# A nanobody at the loops of a four-helix bundle

A glutamate in one of the target's loops stood out in this site, held in salt bridges by binder arginines and flanked by binder phenylalanines. The target was a four-helix bundle protein from unclassified Elusimicrobiota, or possibly one domain of it, and the binder was a nanobody. Structures and outcomes alike were computed: a prediction, not an assay, decided each verdict.

Target sequence: METIKELHIFRESENISDSIWKDVLNWDLFCRDTIGKELVNSIDSVNASIAESHSHRSRHGRMHYLYTARGLLFKTLVLVEKASRRELSLVPEVRSAVERLLPHINEYIAQAERAPD

Starting nanobody: QVQLQESGGGLVQPGGSLRLSCAASGSTFIINRMGWYRQAPGKQRELVAAIFNNGHTDYADSVKGRFTISRDNAKNTVYLQMNSLKPEDTAVYYCTAFIASLNKRYWGQGTQVTVSS

Folding the sequences together gives this model.
């Protein structure tokens, strides 16, 4: 539990999820119920999958949830772009933060792939 | 049906200031983005400034530092403070509003701004 709070990709995804929540609350009901719901669920699942990977002792279990988190981050990137094209408000720092998280997750995955079981 | 009412245009000397206002009426939907475009004779209409309902702004490079956009969400009204005006700012200024849940953009009739010595 203490080590998860020290993990940079966990803190980054948590901060991004909090920001997205605040932005989506400014959208009207239709947009919240469609793209807003998917965006919130997607980024929350990135954060949760990172945490779940940290709970597993086996490499197989850790890698499964890290790959899942990366896949959900790609989904989040797509949804952020759709929000932008639909002129829905997101703070500019959110797009940048989502984009920066990808190489950080990739580096963490590479480290985890190299680690002894 | 959304209607946009612009005001505040006119004739001003170089270095002077004008304040444009635009009130939107007839919508029960959130207006996600409001702003101004301008069109000079023989030129294409171009973005001047825009503001989202969460307060985030976009400016054309040519007006950064001189123009300030703001909005009053309760009145569905957007304002453009134009300082340090130049002859190159001479154009018809059109108010715009975008409602994402309808995927519709609305335009005002335009107000003339003339900067001449």
């Amino acid at each position: 539990m203490e080590t998860i709070k020290e993990l940079h990709i966990f803190r980054e995804s948590e901060n991004i999820s909090d920001s997205i929540w605040k932005d989506v609350l400014n959208w009207d009901l239709f947009c919240r119920d469609t793209i807003g719901k998917e965006l919130v669920n997607s980024i929350d699942s990135v954060n949760a999958s990172i945490a779940e990977s940290h709970s597993h002792r086996s490499r197989h279990g850790r890698m499964h949830y890290l790959y899942t988190a990366r896949g959900l981050l790609f989904k989040t990137l797509v949804l952020v772009e759709k929000a932008s094209r639909r002129e829905l408000s997101l703070v500019p720092e959110v797009r940048s933060a989502v984009e920066r998280l990808l190489p950080h997750i990739n580096e963490y995955i590479a480290q985890a792939e190299r680690a002894p079981d | 049906q959304v209607q946009l009412q612009e005001s505040g245009g006119g004739l001003v000397q170089p270095g002077g200031s004008l304040r444009l206002s635009c009130a939107a009426s007839g919508s029960t939907f959130i207006i996600n983005r409001m702003g101004w475009y301008r069109q000079a004779p023989g030129k294409q209409r171009e973005l001047v400034a825009a503001i989202f309902n969460n307060g985030h702004t976009d400016y054309a490079d040519s007006v950064k530092g001189r123009f300030t956009i703001s909005r009053d969400n309760a009145k569905n009204t957007v304002y453009l403070q134009m300082n340090s005006l130049k002859p190159e700012d001479t154009a018809v200024y059109y108010c715009t509003a975008f409602i994402a849940s309808l995927n519709k953009r609305y335009w005002g009739q335009g107000t003339q701004v003339t900067v001449s010595s």

Numbering ran sequentially along each chain, following no antibody scheme. The glutamate was target Glu87, paired with binder Arg33 and Arg105. Of the nanobody's binding loops, CDR1 reached target Asp28 and Glu87, CDR2 lay around target Ser89, and CDR3 met target Asp28, Phe30, Glu87 and Leu88. Each round mutated the best binder so far, the incumbent, and was judged against it.

## The binder loops around target Glu87

Round 1 combined p.Ile30Thr, p.Asn54Glu and p.Ala100Ser. The original residues rested against target Asp28, Ser89 and Leu88, respectively. I'd call the set neutral for predicted binding, and the starting design stayed. Thr30 still touched target Asp28, Glu54 met target Asn26 and hydrogen-bonded to Ser89, and Ser100 bonded to the backbone of target Arg86. Binder Asn53, however, lost its hydrogen bonds to the target, so gains and losses may have cancelled.

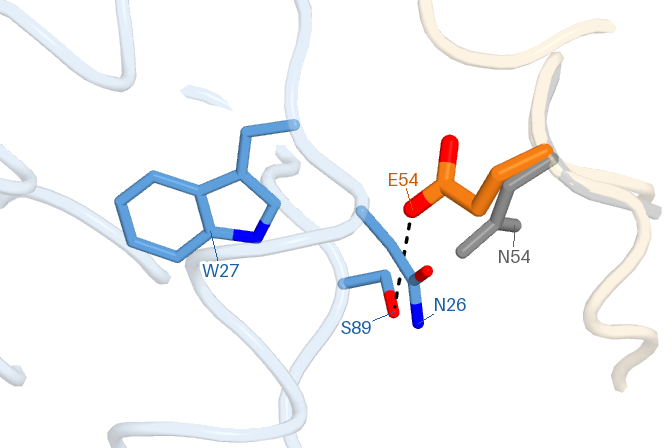
The p.Asn54Glu site with the old binder laid onto the new pose, showing the old side chain in gray, the new in orange, and target Asn26, Trp27 and Ser89 in blue. Each close-up shows one of several predicted models, with close polar atoms joined by dashes; the text follows the consensus of the predictions, so the two can differ.

Round 2 introduced p.Phe29Arg, p.Asn54Phe and p.Phe98His. Binder Phe29 had only grazed target Asp28, while Asn54 touched target Ser89 and Phe98 lay against target Glu87. Had these mutations gone ahead, the incumbent would have been by far the better predicted binder. The variant could not be placed reliably on the target. A bulky ring at position 54 may have suited its polar surroundings poorly, but no single mutation could be blamed.

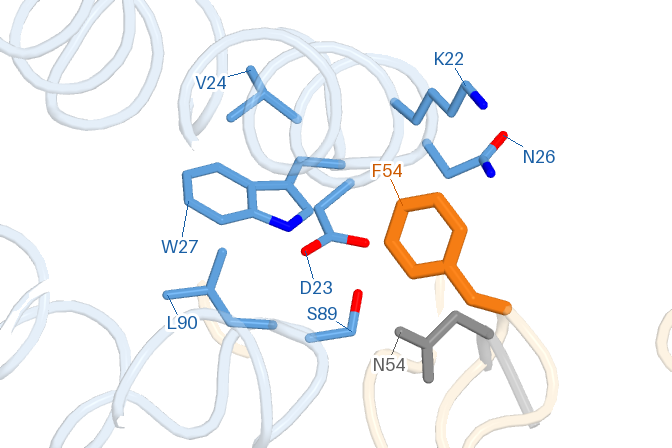
The p.Asn54Phe site, with target residues including Asn26, Trp27, Ser89 and Leu90.

Round 3 paired p.Asn54Glu with p.Asn103Ile. Binder Asn54 sat against target Ser89, whereas Asn103, in CDR3, had no lasting contact. The computed result was much weaker binding, and the pair was discarded. No dependable pose emerged, so contacts could not explain the drop. Since Glu54 had also appeared in a neutral combination, the accompanying mutations probably mattered.

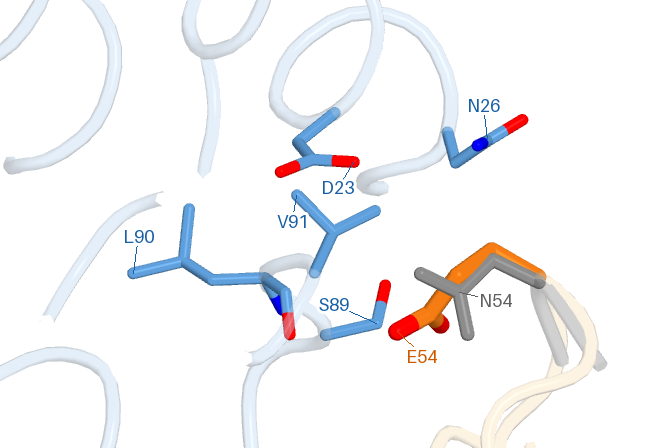
The p.Asn54Glu site near target Asp23, Asn26 and Ser89, with the variant laid onto the earlier design's pose.

Round 4 brought p.Arg33Lys, p.Phe98Thr and p.Ala100Asn. Binder Arg33 had formed a salt bridge with target Glu87, Phe98 had leaned on the same glutamate, and Ala100 had touched target Leu88. The variant was predicted to bind far worse, and its position on the target was uncertain. Lysine kept the charge but lacked arginine's flat, hydrogen-bonding guanidinium group. That may have loosened the hold on Glu87, although crowding by Asn100 was also possible.

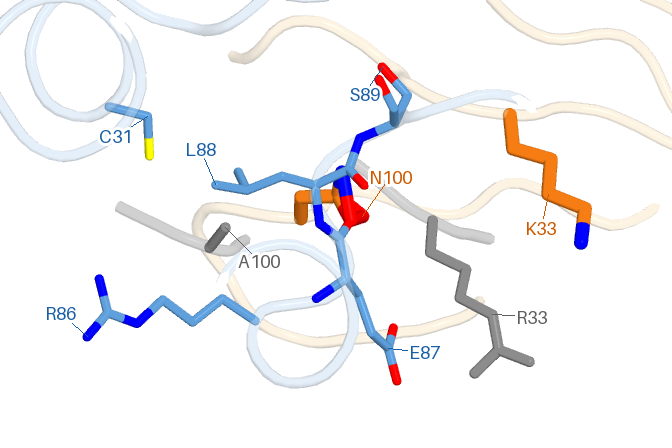
The p.Ala100Asn and p.Arg33Lys sites, with target Cys31 and Arg86 through Ser89.

Round 5 tested p.Asn32Asp, p.Phe52Met and p.Ser101Gly. Binder Asn32 had brushed target Glu87 and Leu88, Phe52 had covered target Glu87 through Ser89, and Ser101 had touched target Phe30 and hydrogen-bonded to Asp28. The modelled interface was plausibly far less stable, with no trustworthy pose. Possible causes included a new negative charge near target Glu87, the missing aromatic ring and a more flexible CDR3.

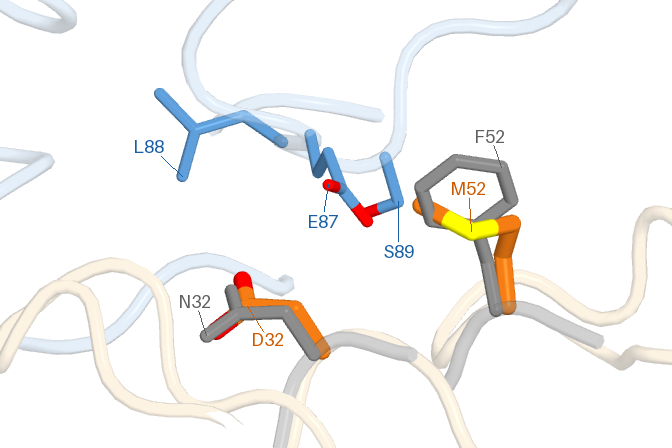
The p.Phe52Met and p.Asn32Asp sites, with target Glu87, Leu88 and Ser89.

## CDR2 at target Ser89, CDR3 at target Arg86 and Phe30

Round 6 combined p.Asn54Glu, p.His56Arg and p.Asn103Ile. In the starting design, Asn54 touched target Ser89, His56 lay on target Pro92, and Asn103 had no regular partner. I'd call this set a winner for predicted binding, and it became the incumbent.

Glu54 and Arg56 both hydrogen-bonded to target Ser89, Glu54 reached target Asn26, and Ile103 settled against target Arg86, as did binder Phe98 and Ala100. Binder Asn32 gained a hydrogen bond to target Asp28, while binder Asn53 lost its bonds. Only p.His56Arg separated this variant from that of round 3, so arginine made the difference in this background. Its long side chain may have both reached Ser89 and offset the charge of nearby Glu54.

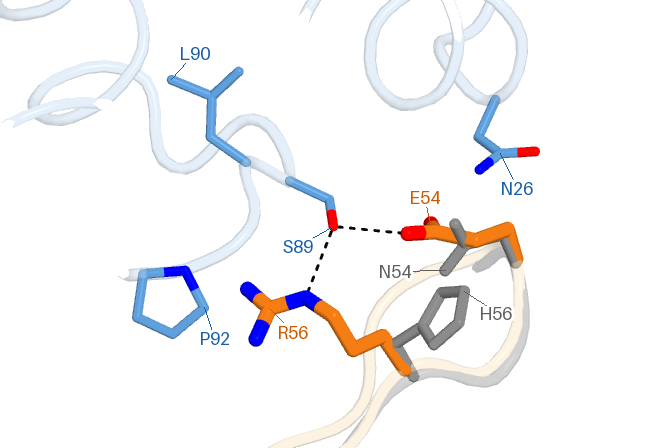
The p.Asn54Glu and p.His56Arg sites near target Asn26, Ser89, Leu90 and Pro92, with the old binder laid onto the new pose.

Round 7 made p.Phe98Ser, removing a ring that lay against target Arg86 and Glu87. Had it gone ahead, the incumbent would have been roughly matched as a predicted binder, and Phe98 stayed. Ser98 still touched target Glu87 and now hydrogen-bonded to it, while binder Arg56 bonded to the backbone of target Leu90. Polar contacts apparently made up for the lost packing.

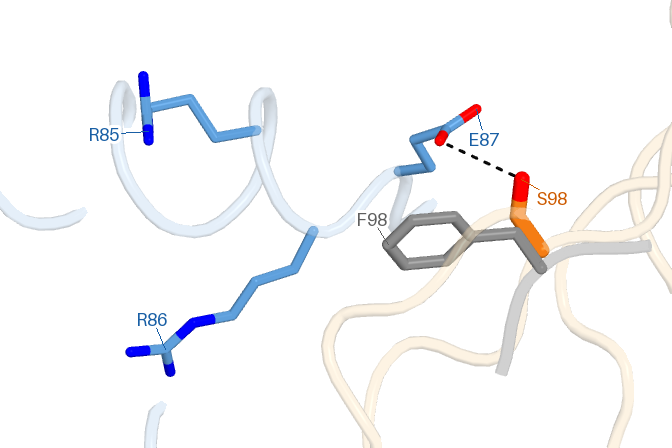
The p.Phe98Ser site, with target Arg85, Arg86 and Glu87.

Round 8 tried p.Ser101Thr, where the incumbent's serine rested on target Phe30. Computed binding was weaker, and serine was retained. Thr101 touched the same ring, so the contacts did not explain the loss. Its extra methyl group may have fitted awkwardly or constrained the loop.

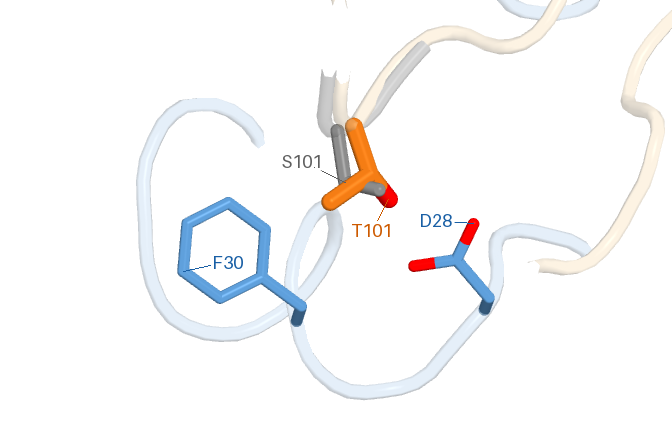
The p.Ser101Thr site, with target Asp28 and Phe30.

Round 9 restored a starting residue with p.Glu54Asn. The glutamate had touched target Asn26 and hydrogen-bonded to target Ser89. The variant was predicted to bind far worse, so Glu54 stayed. Asn54 kept those same contacts, which left the drop unexplained by them. Glutamate's charge or reach may have mattered once binder Arg56 was present, an inference consistent with the lack of gain in rounds 1 and 3.

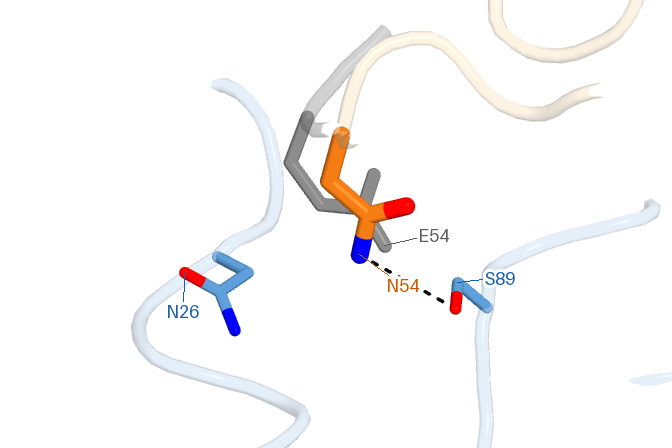
The p.Glu54Asn site, with target Asn26 and Ser89.

Round 10 joined p.Thr57Pro to p.Ala100Ser. Binder Thr57, in CDR2, had no persistent contact, while Ala100 touched target Arg86 and Leu88. The modelled interface was plausibly more stable, and both mutations entered the incumbent. Ser100 hydrogen-bonded to the backbone of target Arg86, and binder Arg56 to that of target Leu90. Pro57 found no steady partner but may have stiffened CDR2. Neither mutation was tested alone, so the credit could not be divided.

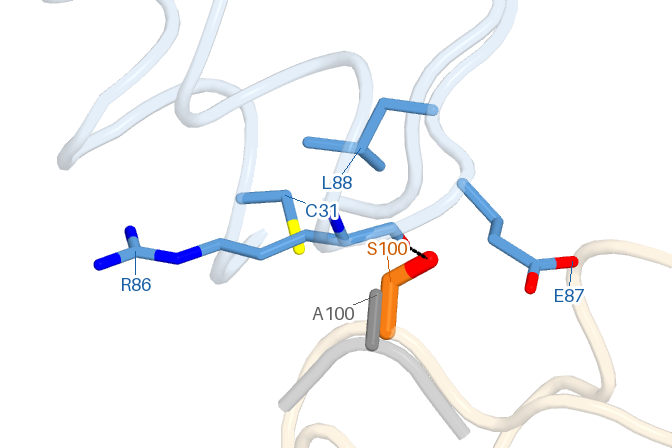
The p.Ala100Ser site, with target Cys31, Arg86, Glu87 and Leu88.

Round 11 paired p.Glu54Gln with p.Ile103Gln. Binder Glu54 had engaged target Asn26 and Ser89, and Ile103 had lain against target Arg86. I'd call the pair a loser for predicted binding, by a wide margin. Gln54 still touched Asn26 but lost the hydrogen bond to Ser89, while Gln103 stayed on Arg86. A need for negative charge at position 54 in this background would fit round 9, though the more polar residue at 103 may have contributed.

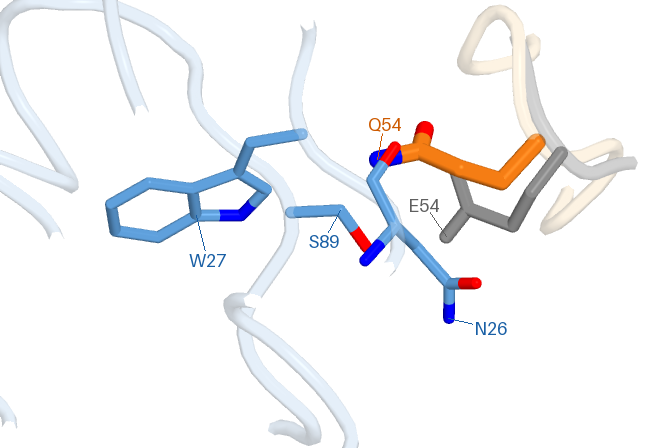
The p.Glu54Gln site, with target Asn26, Trp27 and Ser89.

## The rim and centre of the interface

Round 12 lengthened an acidic CDR2 side chain with p.Asp58Glu. The aspartate had made no sustained contact with the target. If this mutation went ahead, the prediction said, the incumbent would be outperformed, and so it was carried forward. Glu58 had no sustained contact either, but binder Arg56 now lay against target Val91. The benefit was presumably indirect, perhaps through the positioning of that arginine.

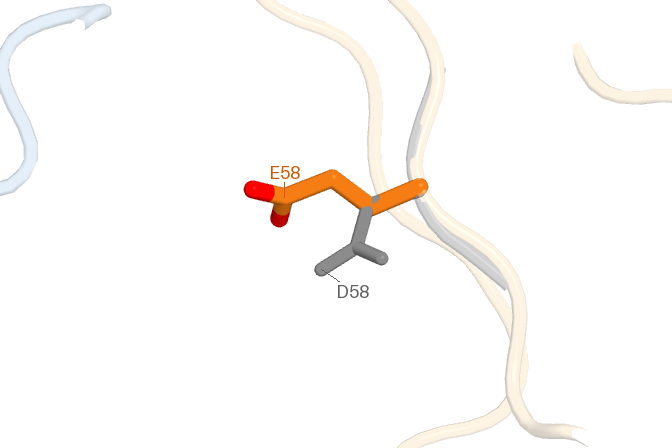
The p.Asp58Glu site, with no target residue close enough to be drawn.

Round 13 tested p.Asn32Ser in CDR1, where the asparagine hydrogen-bonded to target Asp28. Computed binding was essentially unaltered, and Asn32 stayed. The shorter serine only skimmed target Asp28 and Glu87. The lost bond probably contributed little, as can happen when water is an equally good partner.

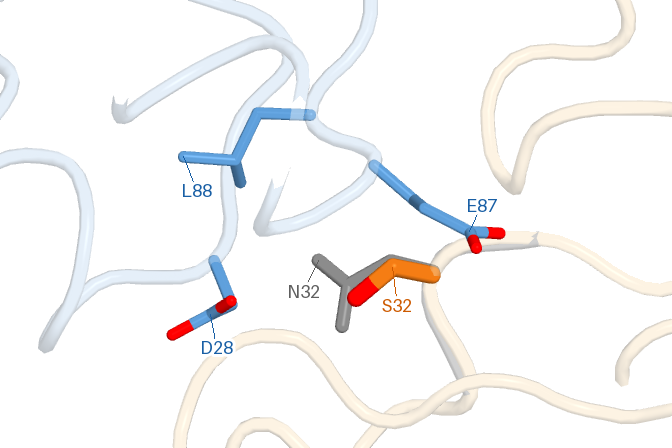
The p.Asn32Ser site, with target Asp28, Glu87 and Leu88.

Round 14 changed CDR2 through p.Phe52Ser, p.Glu54Thr and p.Arg56Leu. Binder Phe52 had covered target Leu88 and Ser89, and Glu54 had met target Asn26 and Ser89. Arg56 had bonded to target Ser89 and the Leu90 backbone while touching Val91. The variant was expected to bind far worse, and no credible pose was found. Removing the ring and the charged pair together probably dismantled the grip around Ser89.

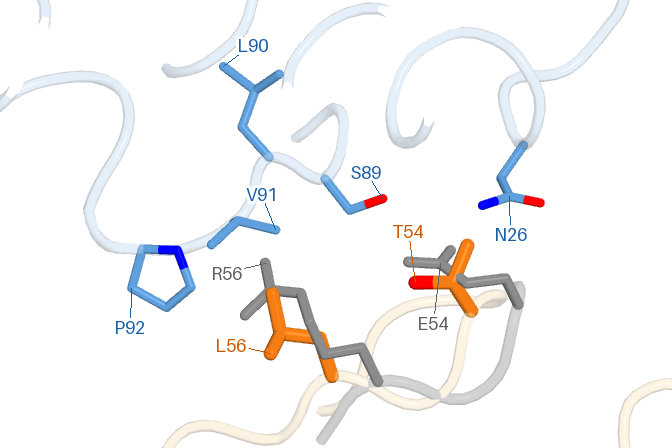
The p.Arg56Leu and p.Glu54Thr sites, with target Asn26 and Ser89 through Pro92.

Round 15 combined p.Phe52Val, p.Glu54Thr and p.Ser100Phe. Binder Phe52 and Glu54 had both met target Ser89, while Ser100 had sat against target Arg86 and Leu88, bonded to the Arg86 backbone. The modelled interface was plausibly much less stable, and its geometry was unresolved. A phenylalanine may have been too large where alanine and serine had fitted, but the CDR2 mutations could also have explained the result.

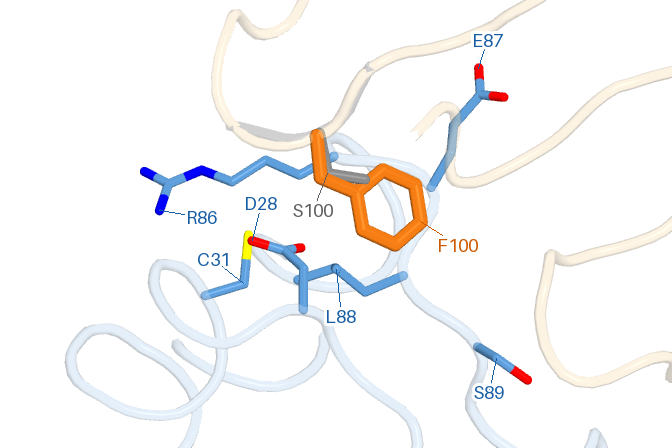
The p.Ser100Phe site near target Asp28, Cys31, Arg86 and Leu88, with the variant laid onto the earlier design's pose.

Round 16 reversed a CDR3 charge with p.Lys104Glu. The lysine had no consistent partner on the target. I'd call this mutation neutral for predicted binding, and it was not kept. Glu104 found no partner either, suggesting that this position faced solvent, where either charge was acceptable.

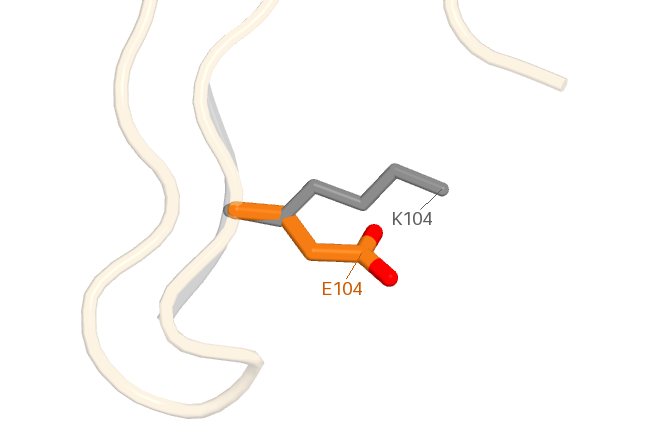
The p.Lys104Glu site, with no target residue near enough to appear.

Round 17 put p.Asn32Ser and p.Lys104Glu together. Binder Asn32 had bonded to target Asp28, and Lys104 had lacked a steady contact. Had the pair gone ahead, the incumbent would have been about equalled in predicted binding, and it stayed in place. Ser32 only brushed target Asp28 and Glu87, and Glu104 remained unengaged. Each mutation apparently behaved as it had alone.

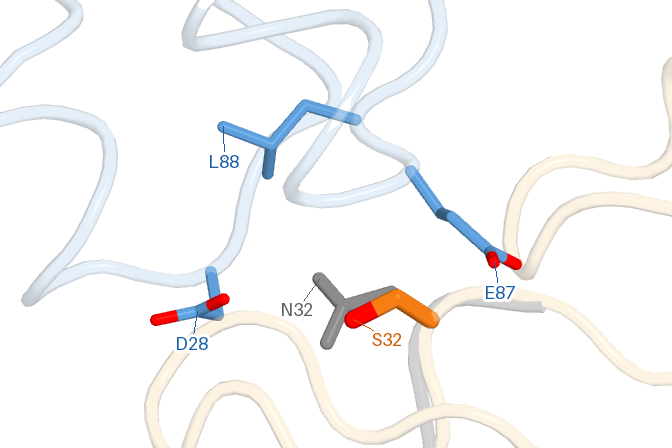
The p.Asn32Ser site in the paired variant, with target Asp28, Glu87 and Leu88.

Round 18 introduced p.Phe52Gly, p.Glu54Arg and p.Phe98Leu. Binder Phe52 had rested on target Leu88 and Ser89, Glu54 had engaged target Asn26 and Ser89, and Phe98 had touched target Arg86 and Glu87. Computed binding was far weaker, with no reliable placement. Because position 98 had tolerated serine, suspicion fell more on the lost ring at 52 and the reversed charge at 54, though neither was isolated.

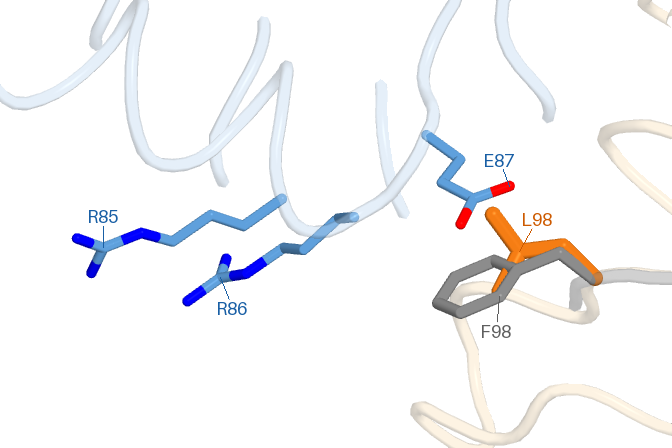
The p.Phe98Leu site near target Arg85, Arg86 and Glu87, with the variant laid onto the earlier design's pose.

## The whole interface

The best design was the incumbent from round 12, carrying p.Asn54Glu, p.His56Arg, p.Thr57Pro, p.Asp58Glu, p.Ala100Ser and p.Asn103Ile. It was predicted to bind far better than the start, and its interface was modelled with confidence.

Final nanobody: QVQLQESGGGLVQPGGSLRLSCAASGSTFIINRMGWYRQAPGKQRELVAAIFNEGRPEYADSVKGRFTISRDNAKNTVYLQMNSLKPEDTAVYYCTAFISSLIKRYWGQGTQVTVSS

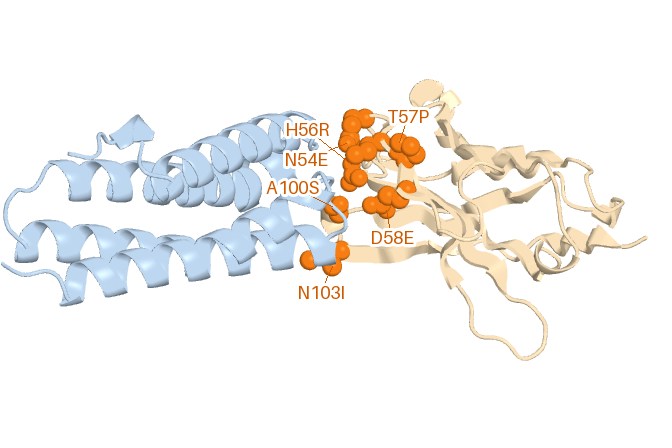
The whole final complex, with the target in pale blue, the binder in pale orange and the side chains that differ from the start as orange spheres.

The predictions favored a charged pair in CDR2: glutamate at binder position 54 and arginine at 56, both hydrogen-bonded to target Ser89, with the arginine extending to target Leu90 and Val91. Glutamate at 58 helped without a steady contact of its own. In CDR3, they favored small side chains, with serine at 101 against target Phe30 and serine at 100 bonded to the backbone of target Arg86. Ser100 was adopted together with Pro57, and Ile103, also against target Arg86, likewise arrived in company, so their separate values remained unknown.

Every incumbent kept binder Arg33 and Arg105 paired with target Glu87, and binder Phe52 over target Leu88 and Ser89, although none of these was mutated alone. Binder positions 32 and 98 accepted serine, and 104 accepted either charge. The predictions argued against threonine at 101, against giving up Glu54 once Arg56 was present, and, less specifically, against combinations that replaced Arg33, removed the ring at 52 or put a larger side chain than serine at 100.